# Redesigning a minibinder for a bacterial ABM domain-containing protein

Our target is an ABM domain-containing protein from bacteria: MVIVYVKHFLNSEGLKYFNDAWFPDAVYKEISRQPGFIAATKSIDEKNGCGHVTVKFQDEETLTAWIKKPEHDVVDLLDPYRTQAYWKAARTSDEKIDQNSTALTWKQIEAKTPPASSCTYGT

Our starting binder is: GFLKEQIKQVKEIVKNYPDLSKEAEKVLKEIEKTEDKKEKKKLFEKFYEKYEKTNNSELVRKLYILLFF

Structure prediction before any mutation:
Amino acid sequence: MVIVYVKHFLNSEGLKYFNDAWFPDAVYKEISRQPGFIAATKSIDEKNGCGHVTVKFQDEETLTAWIKKPEHDVVDLLDPYRTQAYWKAARTSDEKIDQNSTALTWKQIEAKTPPASSCTYGT
Amino acid sequence: GFLKEQIKQVKEIVKNYPDLSKEAEKVLKEIEKTEDKKEKKKLFEKFYEKYEKTNNSELVRKLYILLFF
């Protein structure tokens, strides 16, 4: 099992779009049909201008097959709303075997993301 | 572009894999120079396909996910 965490940095319009249309309609509609899809979650943090996504797939092979499909391009619809580069991390369910797993909690992900010191108003 | 943090993460990961790290860093430099995401994917896929049938197949799948998911 592979889990991907994504933190999107978005303006106010982007947060609304992320929560109301981008994730539930544009992204979930396509990703939920993919071989190996297990689950996905979203949340928003309006105070810090962030949208969070988690996605679970059966394995890295099925996940990479999804990324290669043209249907994956729907994720780019969020790009006009970005205030800075997004952040992501991935881990496998084989954490007992893979001591070098990059699996992170959201707190650890945030600690690796630079502060938005160069962010414009509303970020 | 927007892949800046993912490229940082991938650079740190590949340091632990000397068999491919030099080649991976070259590909990442080319990706940084390219604006179009589809072309970035194409550049990485050449590297990915080289290693997909090797003992590094799980690594390159993880790198692809970190960059392009």

Every structure and outcome here is a computed prediction, not a measurement.

## 1. F68->M and F69->Y

We begin at the binder's tail. F68 only grazes the target, while F69 nestles among its hydrophobic V4, V6, I31, V55, L63, W66 and I67. According to the prediction, this pair makes the binder worse at holding the target, so the start remains our working design. The mutant has no reliable placement, perhaps because tyrosine brings a hydroxyl into a greasy pocket.

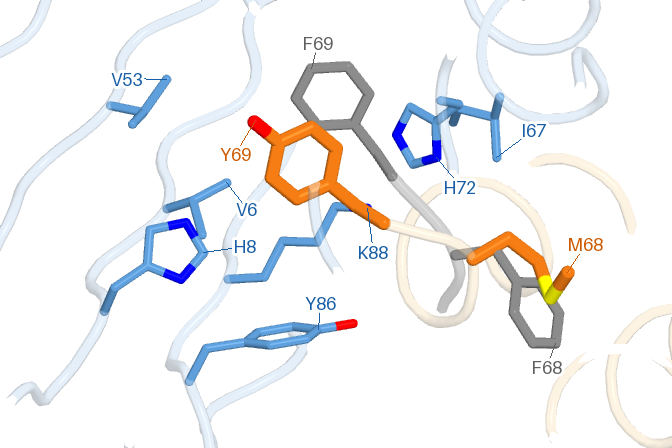
F69->Y and F68->M, with old side chains in gray, new ones in orange, and target residues including V6, I67 and H72 in blue. Each close-up shows one of several predicted models, with close polar atoms joined by dashes; the text goes by what most predictions agree on, which may be fewer bonds.

## 2. K62->S and F69->E

Let's talk about K62->S and F69->E. Binder K62 brushes target E60 and D98, and F69 occupies that pocket. The pair hurts predicted binding badly, and we drop it. No dependable complex emerges, and the cost of burying a charge is a likely reason.

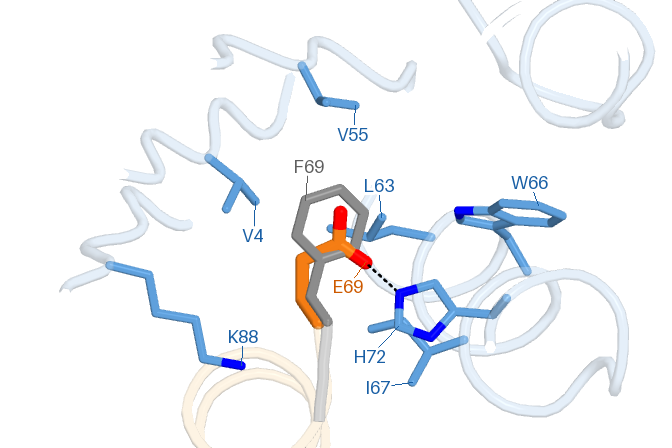
F69->E among target V4, V55, L63 and I67.

## 3. L66->R and F69->Y

Now F69->Y comes with L66->R, at a leucine lying against target K88, A89 and A90. Scoring places this mutant's predicted binding below the working design's. Its position is uncertain. Tyrosine is again a suspect, although the arginine could share the blame.

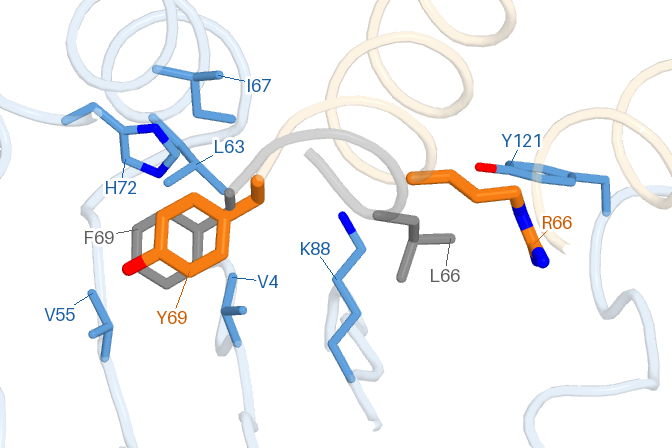
F69->Y and L66->R with target V4, L63 and K88.

## 4. Q9->E and R61->F

Binder Q9 hydrogen-bonds to the backbone of target K88, and R61, in helix 4, rests on target E60 and T64. The prediction says these replacements make the binder better at holding on, and we keep both. E9 loses the hydrogen bond, but F61 reaches further, to target V2, L63 and T92. That added nonpolar packing plausibly explains the gain, though neither replacement is tested alone.

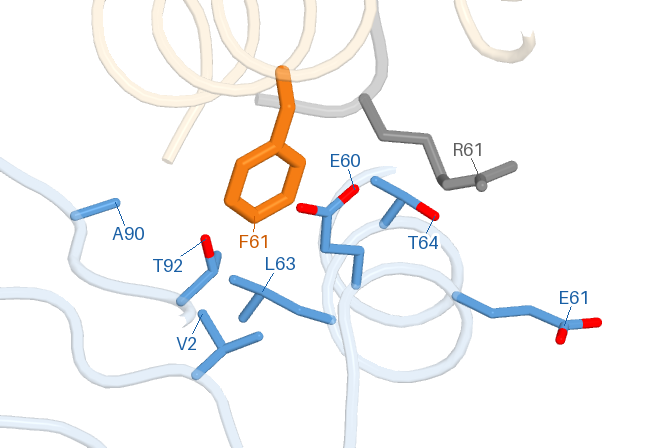
R61->F with target V2, E60, L63 and T92.

## 5. E58->H and F69->W

Next, consider E58->H and F69->W. Binder E58 skims target T92, while F69 still fills its pocket. Predicted binding suffers greatly, and the working design stands. There is no trustworthy arrangement to inspect, but tryptophan may simply be too large.

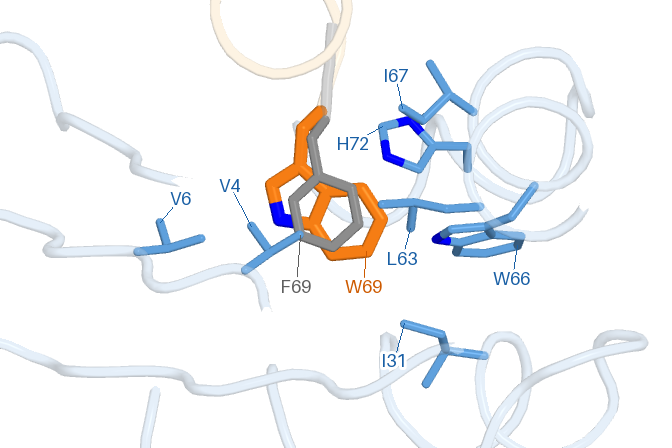
F69->W among target V4, V6, L63 and W66.

## 6. I13->Y, E58->D, K62->R and Y64->F

Binder I13 has no regular partner, E58 and K62 graze target T92 and A90 respectively, and Y64 leans on target T64 and I67. The computed ranking puts this mutant below the working design.

Y13 stays unengaged, R62 bonds to the backbone of target A90 and meets W106, and F64 adds target K68. However, D58 sits near target E60, and repulsion between those acids may outweigh the new contacts.

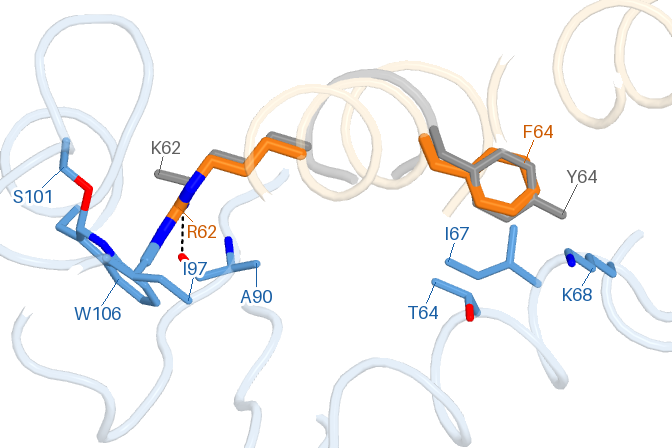
Y64->F and K62->R with target T64, K68, A90 and W106.

## 7. F2->L and Y48->W

Binder F2 lies on the target's loop at R82, Q84 and A85, and Y48, in helix 3, touches target T64. By the prediction, the pair leaves the binder about equally good at holding the target, and we keep neither. L2 meets target R82, A85 and Y86, and W48 retains T64, so these look like comparable ways to cover the same surfaces.

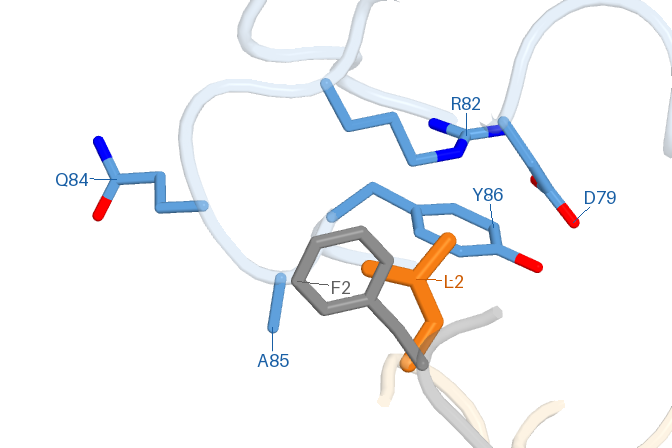
F2->L beside target R82, A85 and Y86.

## 8. Q6->Y and Y48->D

Let's turn to Q6->Y and Y48->D. Binder Q6 lightly touches target Y86 and K88, and Y48 covers target T64. The pair is predicted to hurt binding severely. The binder finds no settled position. Aspartate may both lose packing and repel target E60, though we cannot clear the new tyrosine.

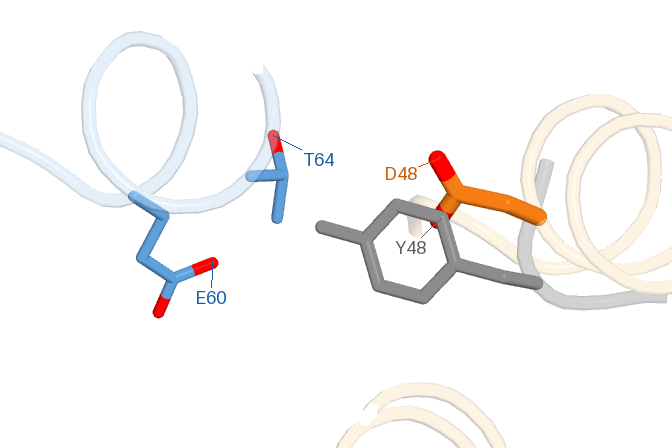
Y48->D, overlaid on the earlier design's pose, with target E60 and T64.

## 9. E5->V, E9->H, I13->S and I65->F

In helix 1, binder E5 touches target A85, while E9 and I13 lack lasting contacts. In helix 4, I65 fits against target V4, L63 and A90. Scoring places predicted binding far below the working design's. No clear complex forms in the model. A ring may overcrowd the space that isoleucine fills, but the other replacements cloud that reading.

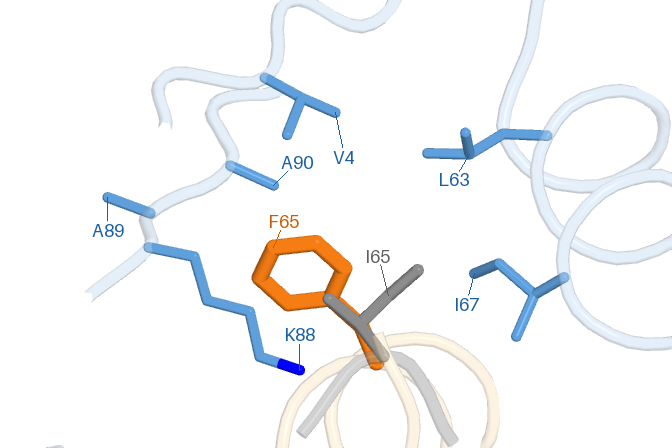
I65->F with target V4, L63 and A90.

## 10. E45->V and F61->A

Binder E45 lies against target K68, and F61 spans the patch around target V2, L63 and T92. According to the prediction, shortening both makes the binder much worse at holding the target. Its placement becomes unreliable, conceivably because alanine leaves that patch uncovered and valine removes a charge complementary to K68.

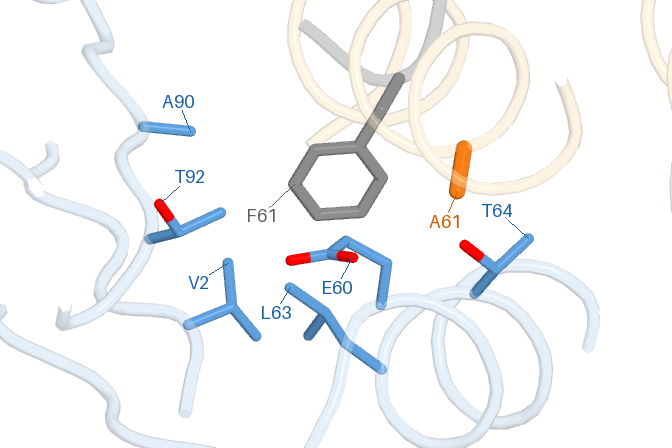
F61->A with target V2, L63 and T92.

## 11. F2->H and F61->Q

Now take F2->H, on the target's R82 loop, and F61->Q, on that same patch. Together they weaken predicted binding. The binder shifts, with H2 touching target A85 and Y86 and Q61 keeping only E60 and T64. Binder I65 also loses target V4 and A90. Polar side chains seem to support this packing less well.

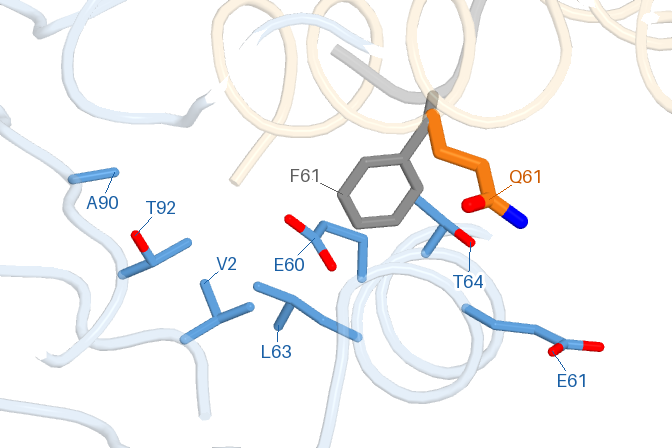
F61->Q with target V2, E60, L63 and T64.

## 12. F2->Y and S57->R

Binder F2 again starts on target R82, Q84 and A85, while S57, in helix 4, has no consistent partner. The computed ranking puts this mutant above the working design, and both replacements go forward. Y2 preserves the loop contacts, and R57 forms a salt bridge with target E60. That charge pairing is the more visible explanation, but tyrosine may contribute too.

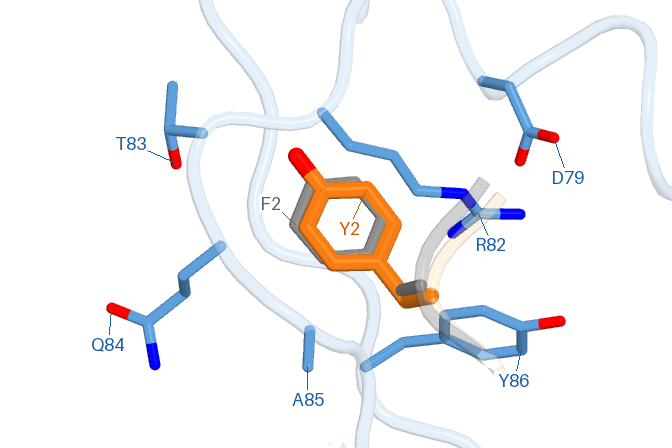
F2->Y beside target D79, R82, Q84 and A85.

## 13. E5->R and I13->R

Binder E5 rests on target A85, and I13 remains unengaged. With arginine at both, the binder is predicted to hold the target far less well. R5 keeps A85 and adds target S118, while R13 brushes target P114 and A116. Binder E58 now approaches the like-charged target D94, but these contacts don't readily explain so large a loss.

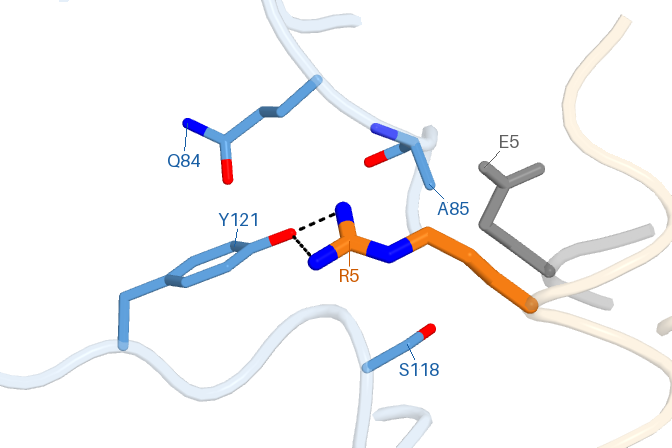
E5->R with target A85 and S118.

## 14. I13->M, E58->D, Y64->W and F69->N

Let's look at these together. Binder I13 is free of the target, E58 hydrogen-bonds to target T92 near E95, Y64 covers target T64 and I67, and F69 fills the pocket. The replacements sharply reduce expected binding. We get no credible placement, and a small, polar asparagine in the pocket is one likely cause.

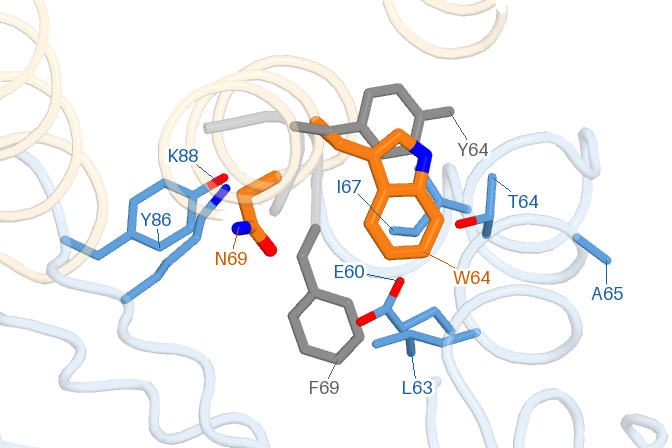
F69->N and Y64->W, overlaid on the earlier design's pose, with target L63, T64 and I67.

## 15. K38->Q, E58->L, F61->L and K62->F

Binder K38 has no stable contact, and E58 bonds to target T92 but sits near acidic E95. Binder F61 touches target V2, E60 and L63, while K62 touches target A90 and pairs with E95. Scoring places predicted binding far above the working design's, so we adopt all four.

The binder shifts. Q38 meets target P70 and hydrogen-bonds to D73, L58 lies on target E95 and I97, and L61 keeps just E60. F62 settles against target A89, I97, D98 and S101. Trading charge repulsion for packing around I97 probably helps, though no single replacement can take the credit.

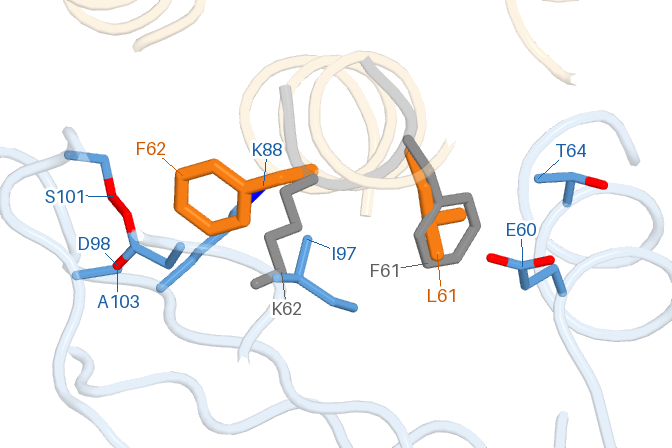
K62->F and F61->L with target E60, I97, D98 and S101.

## 16. G1->S and F47->L

The backbone of binder G1 hydrogen-bonds to target D79, and F47, in helix 3, makes no lasting target contact. According to the prediction, this pair loosens the binder's hold, and we discard it. Neither new residue engages the target steadily. The lost bond may matter, or L47 may disturb the binder's own packing.

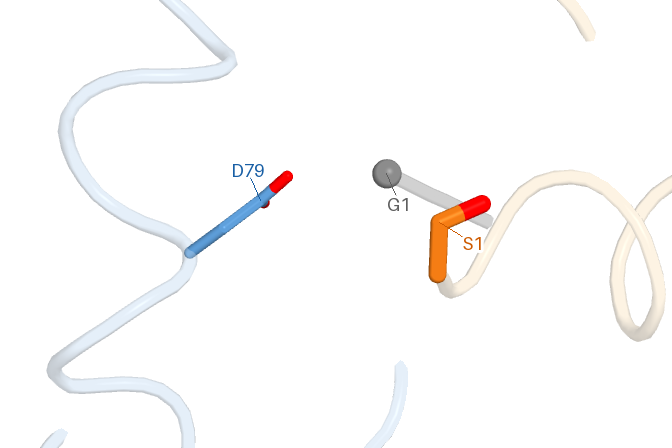
G1->S with target D79.

## 17. Q38->F and L66->F

Let's talk about Q38->F and L66->F. Binder Q38 engages target P70 and D73, and L66 makes a backbone hydrogen bond to target K88. The pair hurts predicted binding. F66 retains its bond, but F38 merely skims target K68, suggesting that a ring is a poor substitute for a polar partner to D73.

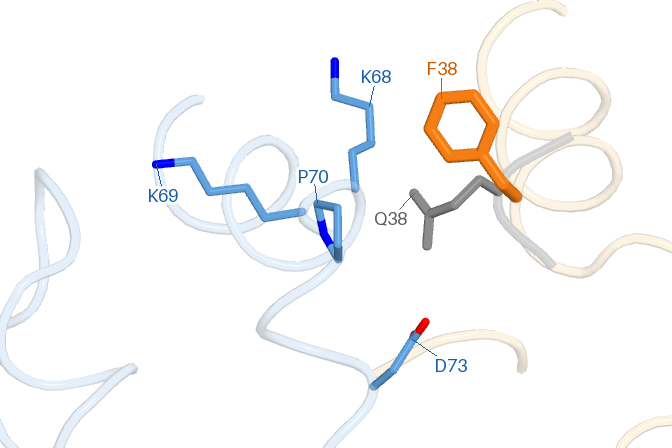
Q38->F with target K68, P70 and D73.

## 18. T34->V, Y48->M, L58->E and Y64->F

Binder T34, in a loop, has no regular target partner. Y48 touches target T64, L58 covers target E95 and I97, and Y64 lies on target T64 and I67. The computed ranking puts the mutant far below the working design.

V34 and M48 make no persistent contacts, while F64 keeps its partners. E58 hydrogen-bonds to target T102 but approaches E60. Lost packing and renewed repulsion are plausible causes.

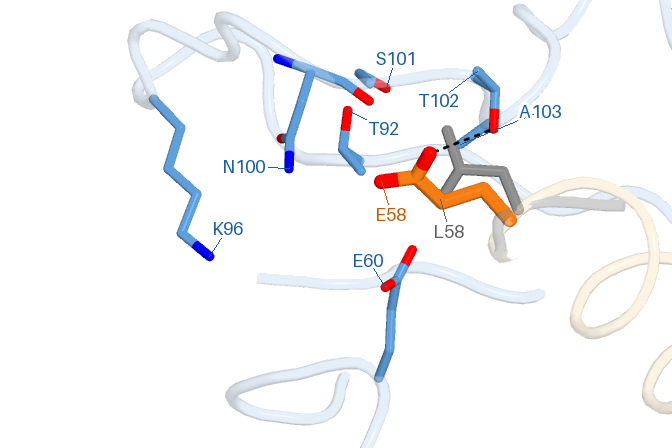
L58->E with target E60 and T102.

## 19. Y64->Q and F68->P

Binder Y64 rests on target T64 and I67, and the backbone of F68 hydrogen-bonds to target H72. The prediction has this pair making the binder far worse at holding the target. Its docking is uncertain. Proline may distort the end of helix 4, while glutamine gives up an aromatic surface.

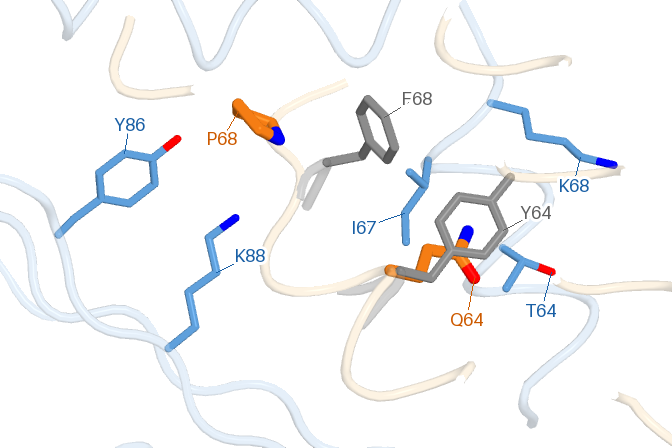
Y64->Q and F68->P, overlaid on the earlier design's pose, with target T64, I67 and K88.

## What this target wants

Our best design is mutant 15, predicted to bind far better than the start. It carries F2->Y, Q9->E, K38->Q, S57->R, E58->L, R61->L and K62->F.

Its sequence is: GYLKEQIKEVKEIVKNYPDLSKEAEKVLKEIEKTEDKQEKKKLFEKFYEKYEKTNNRLLVLFLYILLFF

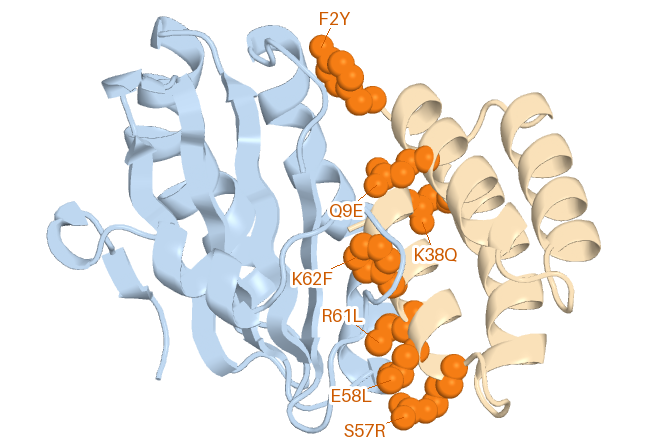
The final complex, with the target pale blue, the binder pale orange, and side chains that differ from the start as orange spheres.

The predictions favor a hydrophobic anchor at the binder's tail, with F69 in the pocket formed by target V4, V6, V55, L63 and I67, and binder I65 beside it. Backbone hydrogen bonds to target K88 and H72 accompany this packing. Every mutant that replaces F69 fares worse, although each carries other replacements too.

Along helix 4, they favor leucine at 58 and phenylalanine at 62 against target I97, a sizeable nonpolar residue at 61, and arginine at 57 opposite target E60. Binder Y48 and Y64 cover target T64, and an aromatic or leucine side chain at binder position 2 suits the target's R82 loop. In helix 3, they favor polar and positive residues, K37, Q38 and K41, facing the acidic patch of target D73 and D76.

Since replacements always come in groups, the warnings are inferences. On the binder, the predictions argue against polar or larger residues at 69, extra bulk at 65, small or polar residues at 61, proline at 68, and acids at 48 or 58, where the target offers negative charge of its own.